Design notes on a minibinder against the ribonuclease P protein of Paramagnetospirillum magneticum

The target is the protein component of ribonuclease P from the bacterium Paramagnetospirillum magneticum, possibly shown here as one domain of a longer protein. Ribonuclease P trims the leader sequence from precursor transfer RNAs, and its protein component assists the catalytic RNA.

Target sequence: MAARLDRLKKRADFLRVAALRRKWAAPGLILQAAPASGTDLQADSLRVGFTVSKKVGNSVCRNRARRRLREAVAQVFPAHASAGLDYVVIGRKETLERPYSLLLQDLLAALKRVGALQKTHAAEAPDTASPQS

The site on the target combines a greasy patch with a good deal of positive charge. One helix supplies Arg11, Ala12, Phe14, Leu15, Arg16, Ala18, Ala19 and Leu20, with Arg21 just beyond it. Beside it lie strand residues, among them Arg7, Gln32, Phe50 to Ser53, Val88 and Ile90, and another helix carries Arg62, Arg66 and Arg70. Lys54 sits at the edge.

The binder is a minibinder of 90 residues. Its second helix and fourth helix lie against the target, and the loop at its C-terminal end, residues 86 to 90, runs along the target's strands.

Starting binder sequence: EISEELIEAVVQAFESNSEDYNWEETASLVVAALIAYYAEGELSKEEVLELVMKAFKEWREENGSDESEEAVKEAFEEMFEYFEELDFDE

This is the structural model for those sequences.
């Protein structure tokens, strides 16, 4: 069953997710995950926030990176991301020009590395590589 | 404006987070919550450090812990760097 995507928008939530250091840096993005915080916790929902390094460039570049990440997340997360988590997807300079199909692969790999693949997918393709940092 | 009531609230934050998280995570979570108050203009960056260090020392004494100040100072630096380097506008 596909996960229902909500948005994570509060700075406090971004900081909380970052504080738990459950993350993976892929070539086109960084993914962070934490247990969900909030009052309306549905079994099939998750929240995802988007932020971008200031090093990406000016506001046009940063907005483009955000749009590319939102599109990639919308395509990947419903079928693959575990519910009950808060996620932050961070845009990097490479987000701007990385081929879209590789951004999708980056998201899938990152979900696996942070242990957030939906259980049916995790059982089919486990990855035991150690996280960095 | 660091009141005793605020210090006690941060001591309780150390206590509650330490029940579910390891020490490095606990320190980072407490600092992350305080940066939210900093962002709202309630505290200066220097006041956040003073507050978290005072509360940590009180929590450590109350719990008989020998946890190091280093994790709290590292959490302070890391979380402020995270907050300052990213663009949260959308």
């Amino acid at each position: 069953m596909a996960a229902r995507l909500d948005r994570l928008k509060k700075r406090a939530d971004f900081l909380r997710v970052a504080a738990l250091r459950r993350k993976w840096a892929a070539p086109g993005l960084i993914l962070q995950a934490a247990p969900a915080s909030g009052t309306d916790l549905q079994a099939d929902s998750l929240r995802v926030g988007f932020t971008v390094s200031k090093k990406v460039g000016n506001s046009v570049c940063r907005n483009r990176a955000r749009r590319r990440l939102r599109e990639a997340v919308a395509q990947v997360f419903p079928a693959h991301a575990s519910a009950g988590l808060d996620y932050v997807v961070i845009g990097r300079k490479e987000t701007l020009e990385r081929p879209y199909s590789l951004l999708l692969q980056d998201l899938l790999a990152a979900l696996k590395r942070v242990g957030a693949l939906q259980k049916t997918h995790a059982a089919e393709a486990p990855d035991t590589a150690s996280p960095q940092s | 404006e660091i009141s005793e009531e605020l210090i006690e609230a941060v001591v309780q934050a150390f206590e509650s987070n330490s029940e579910d998280y390891n020490w490095e995570e606990t320190a980072s979570l407490v600092v992350a919550a305080l940066i939210a108050y900093y962002a709202e203009g309630e505290l200066s960056k220097e006041e956040v450090l003073e507050l978290v260090m005072k509360a940590f020392k009180e929590w450590r004494e109350e719990n008989g812990s020998d946890e190091s100040e280093e994790a709290v100072k590292e959490a302070f630096e890391e979380m402020f760097e995270y907050f300052e380097e990213l663009d949260f506008d959308e």

All structures and all binding outcomes in these notes were computed; nothing was measured in a laboratory.

The first mutant combined Ala32Glu, in the second helix, with Glu90Lys, at the very end of the C-terminal loop. Together the edits were predicted to impair binding severely, and the starting design stayed the best design so far. Ala32 had rested against the target's Leu15, while Glu90 had only grazed Arg7, Arg66 and Arg70. The model could not place the mutant reliably, so its new contacts are unknown. A likely reason is charge: glutamate suits greasy Leu15 poorly, and lysine would face arginines of like charge. The pairing leaves the blame unassigned.

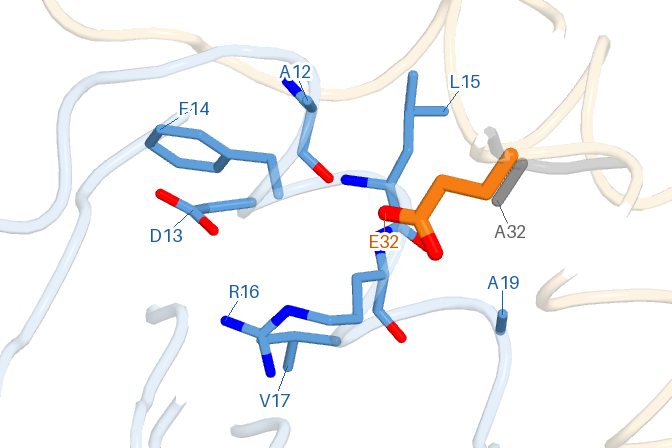
Ala32Glu, laid onto the earlier design's pose, with the old side chain gray, the new one orange and target residues including Ala12, Leu15, Arg16 and Ala19 blue. Here and below, any dashes link polar atoms that lie close in one sampled model; the text goes by what most predictions agree on, which may be fewer bonds.

The next mutant joined Ala32Tyr, in the second helix, to Asp87Glu, in the C-terminal loop. Computed binding went down by a large margin, so neither edit was kept. Asp87 had formed salt bridges with the target's Arg62 and Arg66, and its backbone had hydrogen-bonded to Thr51, Val52 and Arg66. No trustworthy placement came out for the mutant. Glutamate keeps the negative charge but is longer, and tyrosine is far bulkier than alanine, so a problem of size is plausible at either position. This mutant alone cannot say which.

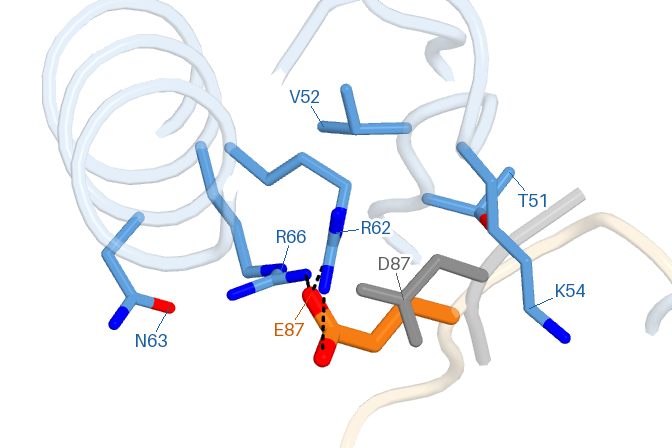
Asp87Glu, with the target's Thr51, Val52, Lys54, Arg62, Asn63 and Arg66.

Ala36Asp, in the second helix, was then tried with Glu90Gln, at the end of the loop. This pair was predicted to improve binding, and the mutant became the best design so far. Ala36 had done little more than brush the target's Ala12; Asp36 formed a salt bridge with Arg11. Gln90 gained a hydrogen bond to Arg7, and its side chain formed another to the backbone of Phe50. The binder's unchanged Glu40 also picked up a salt bridge with Arg11. The gain probably reflects acid meeting base and a polar side chain finding polar partners, but how much each edit gave is unknown.

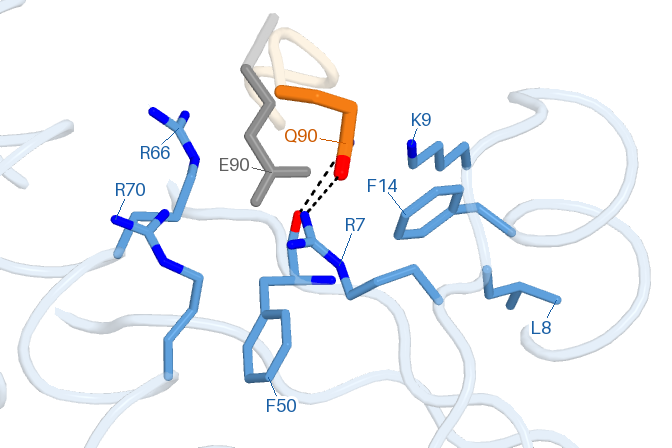
Glu90Gln, with the target's Arg7, Leu8, Lys9, Phe14, Phe50, Arg66 and Arg70.

On that improved background, Ala32Tyr was tested by itself. It was predicted to impair binding badly, and position 32 went back to alanine. The tyrosine did touch the target, reaching Leu15, Ala18 and Ala19, and the binder's Ser28 gained a hydrogen bond to the backbone of Ala19. In exchange, Glu25 lost its contact with Leu20, Leu29 its contact with Arg16, and Met79 its contact with Leu15. The ring was probably too large for this spot and disturbed its neighbors. The edit was thus damaging without Asp87Glu, whose own effect remains open.

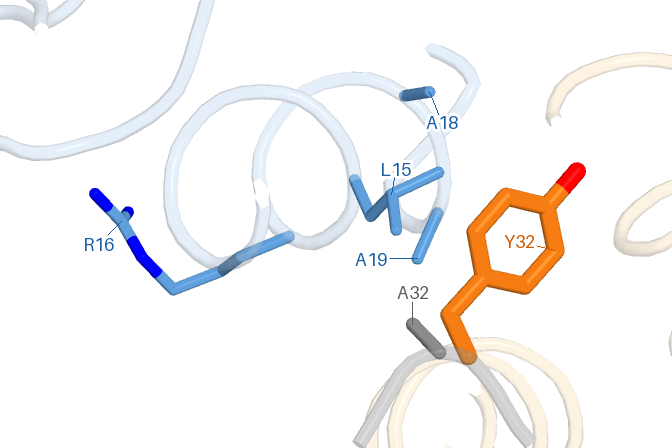
Ala32Tyr, with the target's Leu15, Arg16, Ala18 and Ala19.

Phe88Tyr changed an aromatic residue in the C-terminal loop by adding one hydroxyl group. Computed binding went down, and the phenylalanine was retained. Before and after the edit, the ring lay against the target's Arg11 and Phe14, so the listed contacts do not account for the loss. The added polarity may have been unwelcome in a place that seems to favor a plain greasy ring.

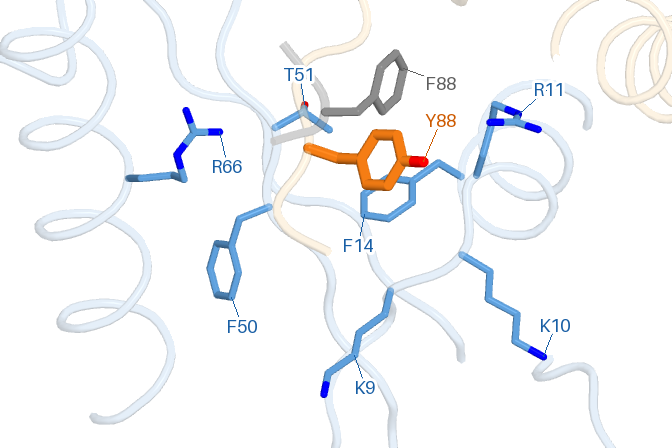
Phe88Tyr, with the target's Lys9, Lys10, Arg11, Phe14, Phe50, Thr51 and Arg66.

Another mutant carried Tyr82Arg, in the fourth helix, and Phe88His, in the loop. It was predicted to bind far more weakly, and the best design so far did not change. Tyr82 had covered the target's Leu15, Ala18 and Gln32 and hydrogen-bonded to Gln32; Phe88 had covered Arg11 and Phe14. The mutant's pose was too uncertain to read. Arginine brings positive charge to a target already rich in it, and histidine is more polar than phenylalanine, so both edits were plausible sources of harm. Their shares cannot be separated.

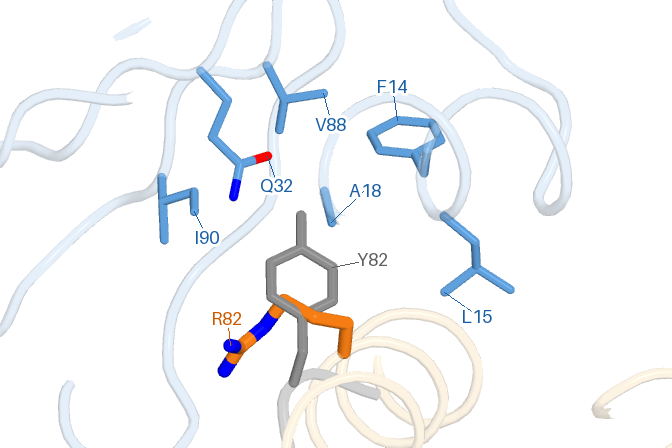
Tyr82Arg, with the target's Phe14, Leu15, Ala18, Gln32, Val88 and Ile90.

Leu86Thr altered the residue where the fourth helix gives way to the C-terminal loop. The edit was predicted to improve binding, and it was carried forward into a new best design so far. Leu86 had leaned on the target's Ser53 and Ile90, whereas Thr86 sat against Thr51. Nearby, Phe88 also came to touch Thr51, and Gln90 met Phe14. There were losses too: Tyr82 gave up its hydrogen bond to Gln32, and the backbone of Asp87 its bond to Thr51. A smaller, partly polar side chain may simply suit this strand edge better than leucine, though the mixed contacts do not prove it.

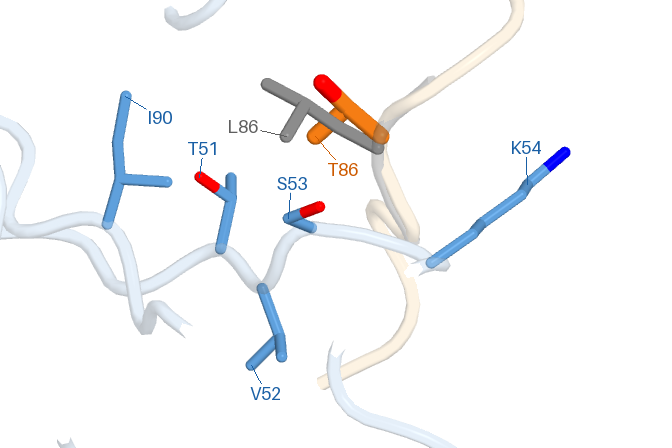
Leu86Thr, with the target's Thr51, Val52, Ser53, Lys54 and Ile90.

Leu43Ile lay in a loop away from the interface. Computed binding went down, so leucine stayed. Neither side chain had a lasting contact with the target. Elsewhere, Ala32 gained a contact with Arg16, and Ile35 gained contacts with Arg11 and Ala12, which would not by themselves suggest a loss. The contacts leave the result unexplained; a branched side chain may have fitted less well within the binder itself.

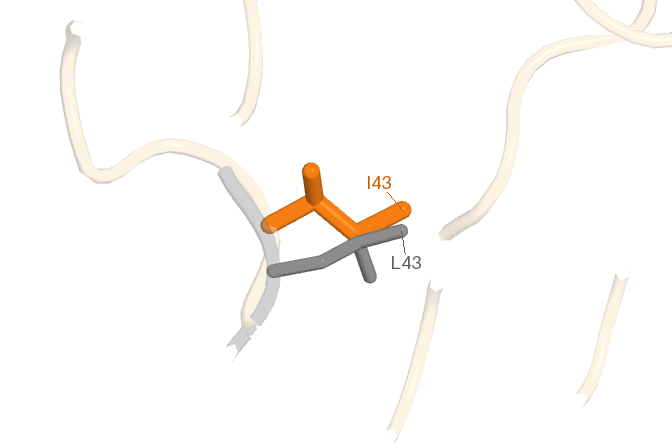
Leu43Ile, at a position where no target residue is close enough to be drawn.

Glu25Gln swapped a charged side chain for a neutral one of similar size in the second helix. Predicted binding was essentially unchanged, and the edit was not adopted. Glu25 had rested against the target's Leu20. Gln25 did the same and added a side-chain hydrogen bond to the backbone of Leu20. That extra bond brought no visible benefit, perhaps because any gain was offset by the loss of negative charge near a basic target.

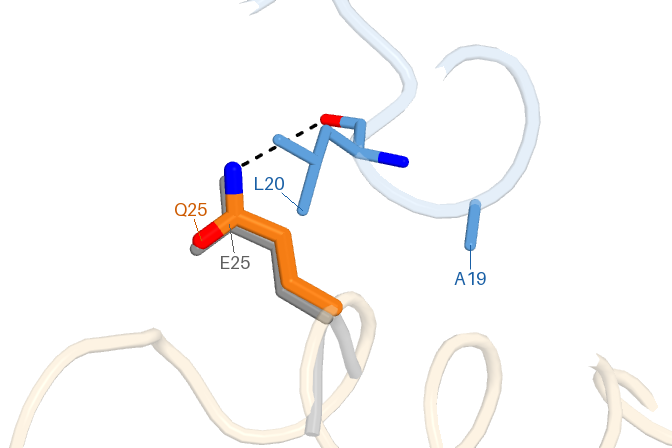
Glu25Gln, with the target's Ala19 and Leu20.

Ala71Val enlarged a small side chain in the fourth helix. Computed binding held level, and alanine was left in place. Position 71 had no lasting contact with the target in either form, which fits the neutral outcome. The binder's Phe88 did gain a contact with Leu15, but this made no apparent difference to the prediction.

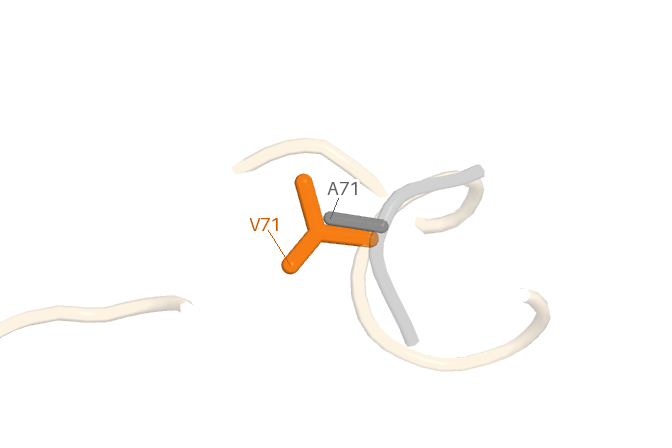
Ala71Val, at a position where no target residue is close enough to be drawn.

Glu84Arg and Glu85Val were made together at the end of the fourth helix. The double mutant was predicted to impair binding severely, and both glutamates were kept. Each had hydrogen-bonded to the target's Lys54 through its own backbone, with Glu85 meeting the backbone of Lys54. No dependable pose was found for the mutant. Arginine at position 84 would put positive charge near a lysine, a plausible source of trouble, but the pair does not isolate it.

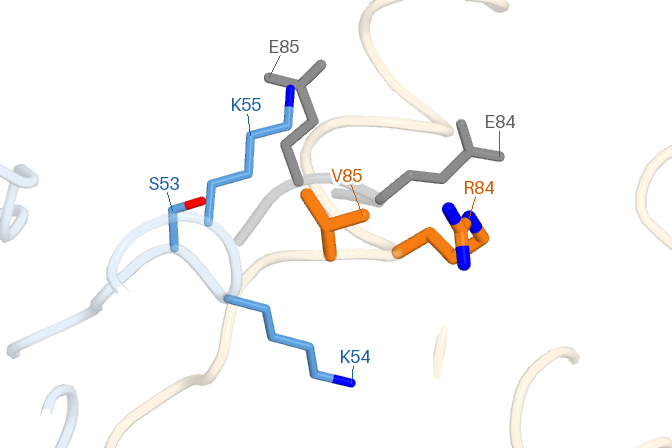
Glu84Arg and Glu85Val, with the target's Ser53, Lys54 and Lys55.

Tyr21Phe removed a hydroxyl group from the loop leading into the second helix. Binding was predicted to weaken, and tyrosine remained. Tyr21 had rested against the target's Leu20, a contact that Phe21 did not keep. Ala32 gained a contact with Arg16, and Ile35 gained contacts with Arg11 and Ala12, the same gains seen with Leu43Ile, and again they came with a poorer prediction. The hydroxyl seems to help here, perhaps by keeping the ring in place, although the contacts do not show how.

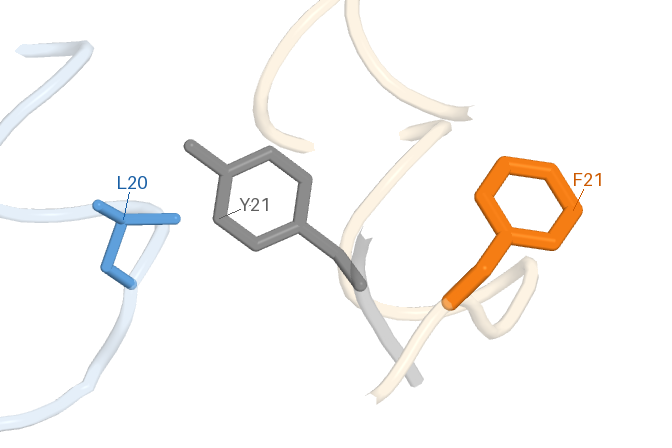
Tyr21Phe, with the target's Leu20.

Glu25Gln returned in a mutant that also carried Met79Ile, in the fourth helix. The outcome was about level with the best design so far, which was left as it was. Gln25 again touched Leu20 and hydrogen-bonded to its backbone. Met79 had covered the target's Leu15, Ala18 and Ala19; Ile79 kept only Ala19. Tyr82 gained a contact with the target's Ile90, while Glu40 lost its salt bridge with Arg11 and Phe83 its contact with Leu15. Isoleucine is still greasy, which may be why the narrower coverage was tolerated.

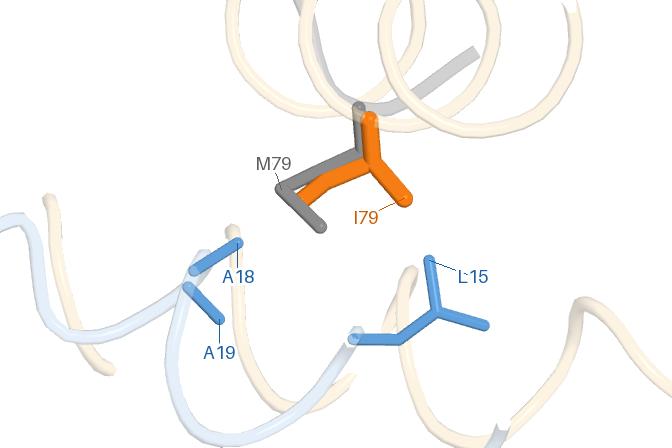
Met79Ile, with the target's Leu15, Ala18 and Ala19.

Tyr21Leu, in the loop before the second helix, was paired with Phe83Tyr, in the fourth helix. Computed binding went down, and neither edit was taken up. Both new side chains kept the old partners: Leu21 still met the target's Leu20, and Tyr83 still met Arg11 and Leu15. Phe88, however, lost its contact with Arg11. The cost may come from giving up an aromatic ring at position 21 or from adding polarity at position 83; the data cannot distinguish them.

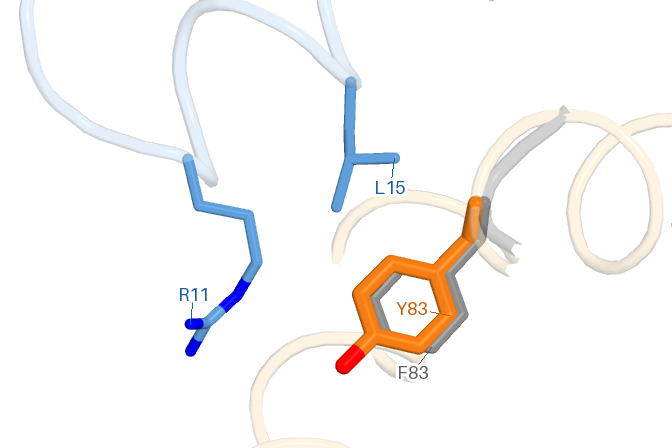
Phe83Tyr, with the target's Arg11 and Leu15.

Glu78Gln and Glu84Arg, both in the fourth helix, made up the next mutant. It was predicted to impair binding by a wide margin, and the glutamates stayed. Glu78 had formed a salt bridge with the target's Arg21, and the backbone of Glu84 had bonded to Lys54. The mutant's placement was again unreliable. Neutral glutamine cannot form that salt bridge, and arginine adds positive charge near Lys54, so the change in charge is a reasonable suspect. Which edit mattered more is unresolved.

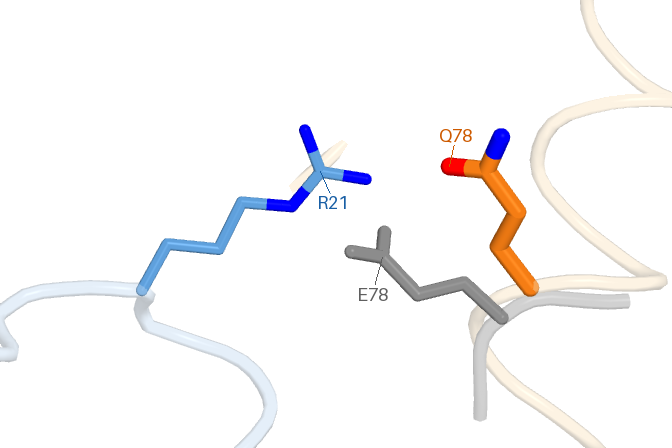
Glu78Gln, laid onto the earlier design's pose, with the target's Arg21.

Leu29Tyr put a large aromatic ring in the middle of the second helix's contact face. Computed binding dropped steeply, and leucine was retained. Leu29 had nestled against the target's Arg16, Ala19 and Leu20; Tyr29 kept only Arg16. Glu25 lost its contact with Leu20 as well, and a new contact between Phe88 and Leu15 did not compensate. As with tyrosine at position 32, the ring was probably too bulky for a closely fitted part of the helix.

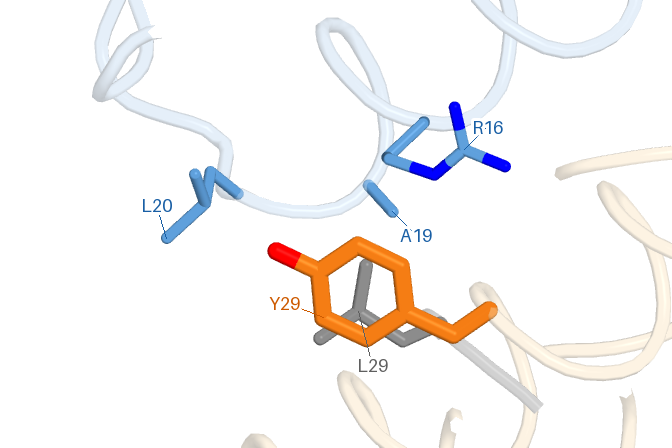
Leu29Tyr, with the target's Arg16, Ala19 and Leu20.

Glu85Leu replaced a charged side chain at the end of the fourth helix with a greasy one. The prediction barely moved, and glutamate was kept. The backbone hydrogen bond between position 85 and the target's Lys54 survived, as might be expected of a bond that does not use the side chain. The glutamate's charge therefore seems to matter little here.

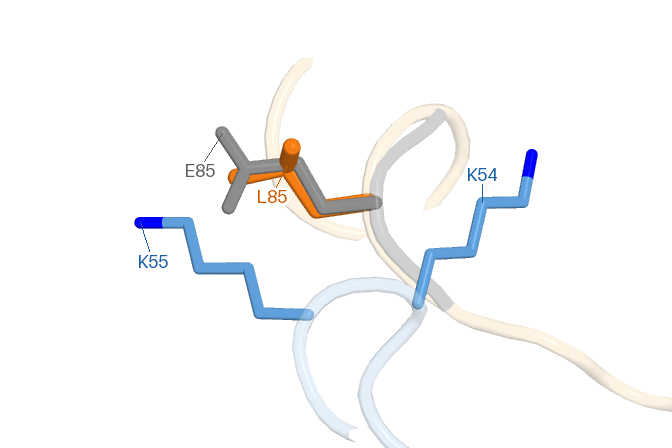
Glu85Leu, with the target's Lys54 and Lys55.

The overall best was the mutant that reached its final form with Leu86Thr. It differs from the starting design by Ala36Asp, Leu86Thr and Glu90Gln, and it is predicted to bind far better than that design, with a confidently modelled interface.

Final binder sequence: EISEELIEAVVQAFESNSEDYNWEETASLVVAALIDYYAEGELSKEEVLELVMKAFKEWREENGSDESEEAVKEAFEEMFEYFEETDFDQ

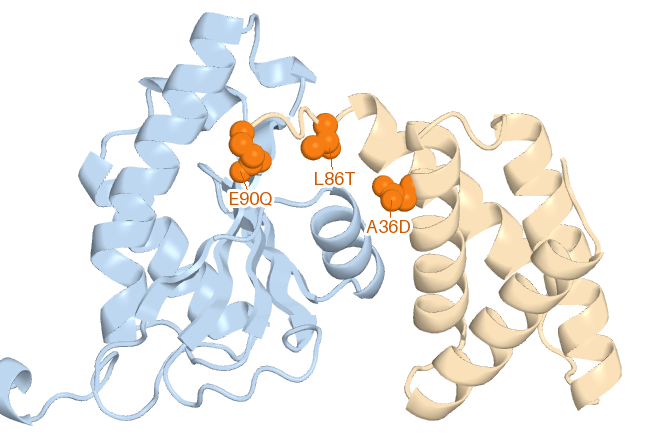
The whole final complex, with the target in pale blue, the binder in pale orange and the side chains that differ from the start shown as orange spheres.

What the predictions favor for this target is a closely fitted greasy core with acids around it. In the second helix, position 32 should stay small: alanine fits against Leu15, tyrosine was damaging even alone, and glutamate failed in a pair. Position 29 favors leucine over tyrosine. Position 21 favors tyrosine; phenylalanine was worse alone, and leucine was worse in a pair. In the fourth helix, Met79, Tyr82 and Phe83 cover the region around Leu15 and Ala18. Isoleucine at 79 was tolerated alongside Gln25, whereas arginine at 82 appeared only in a failed pair. At position 88, phenylalanine is preferred to tyrosine, and histidine is doubtful.

The target's arginines call for acids. Asp36 and Glu40 can reach Arg11, Glu78 reaches Arg21, and Asp87 reaches Arg62 and Arg66. The case for Asp36 comes from a winning pair, and Glu78 and Asp87 were altered only in losing pairs, so those lessons are less certain. Along the strands, threonine at 86 is favored over leucine, and glutamine at 90 is promising for its hydrogen bonds to Arg7 and Phe50, though it too was tested only with a partner.

Some positions are forgiving: 25 accepts glutamate or glutamine, and 85 accepts glutamate or leucine. The main things to avoid are bulky rings at 29 and 32 and, more tentatively, added positive charge at 82, 84 and 90. New contacts alone are a poor guide, since several mutants gained some and were still predicted to bind less well.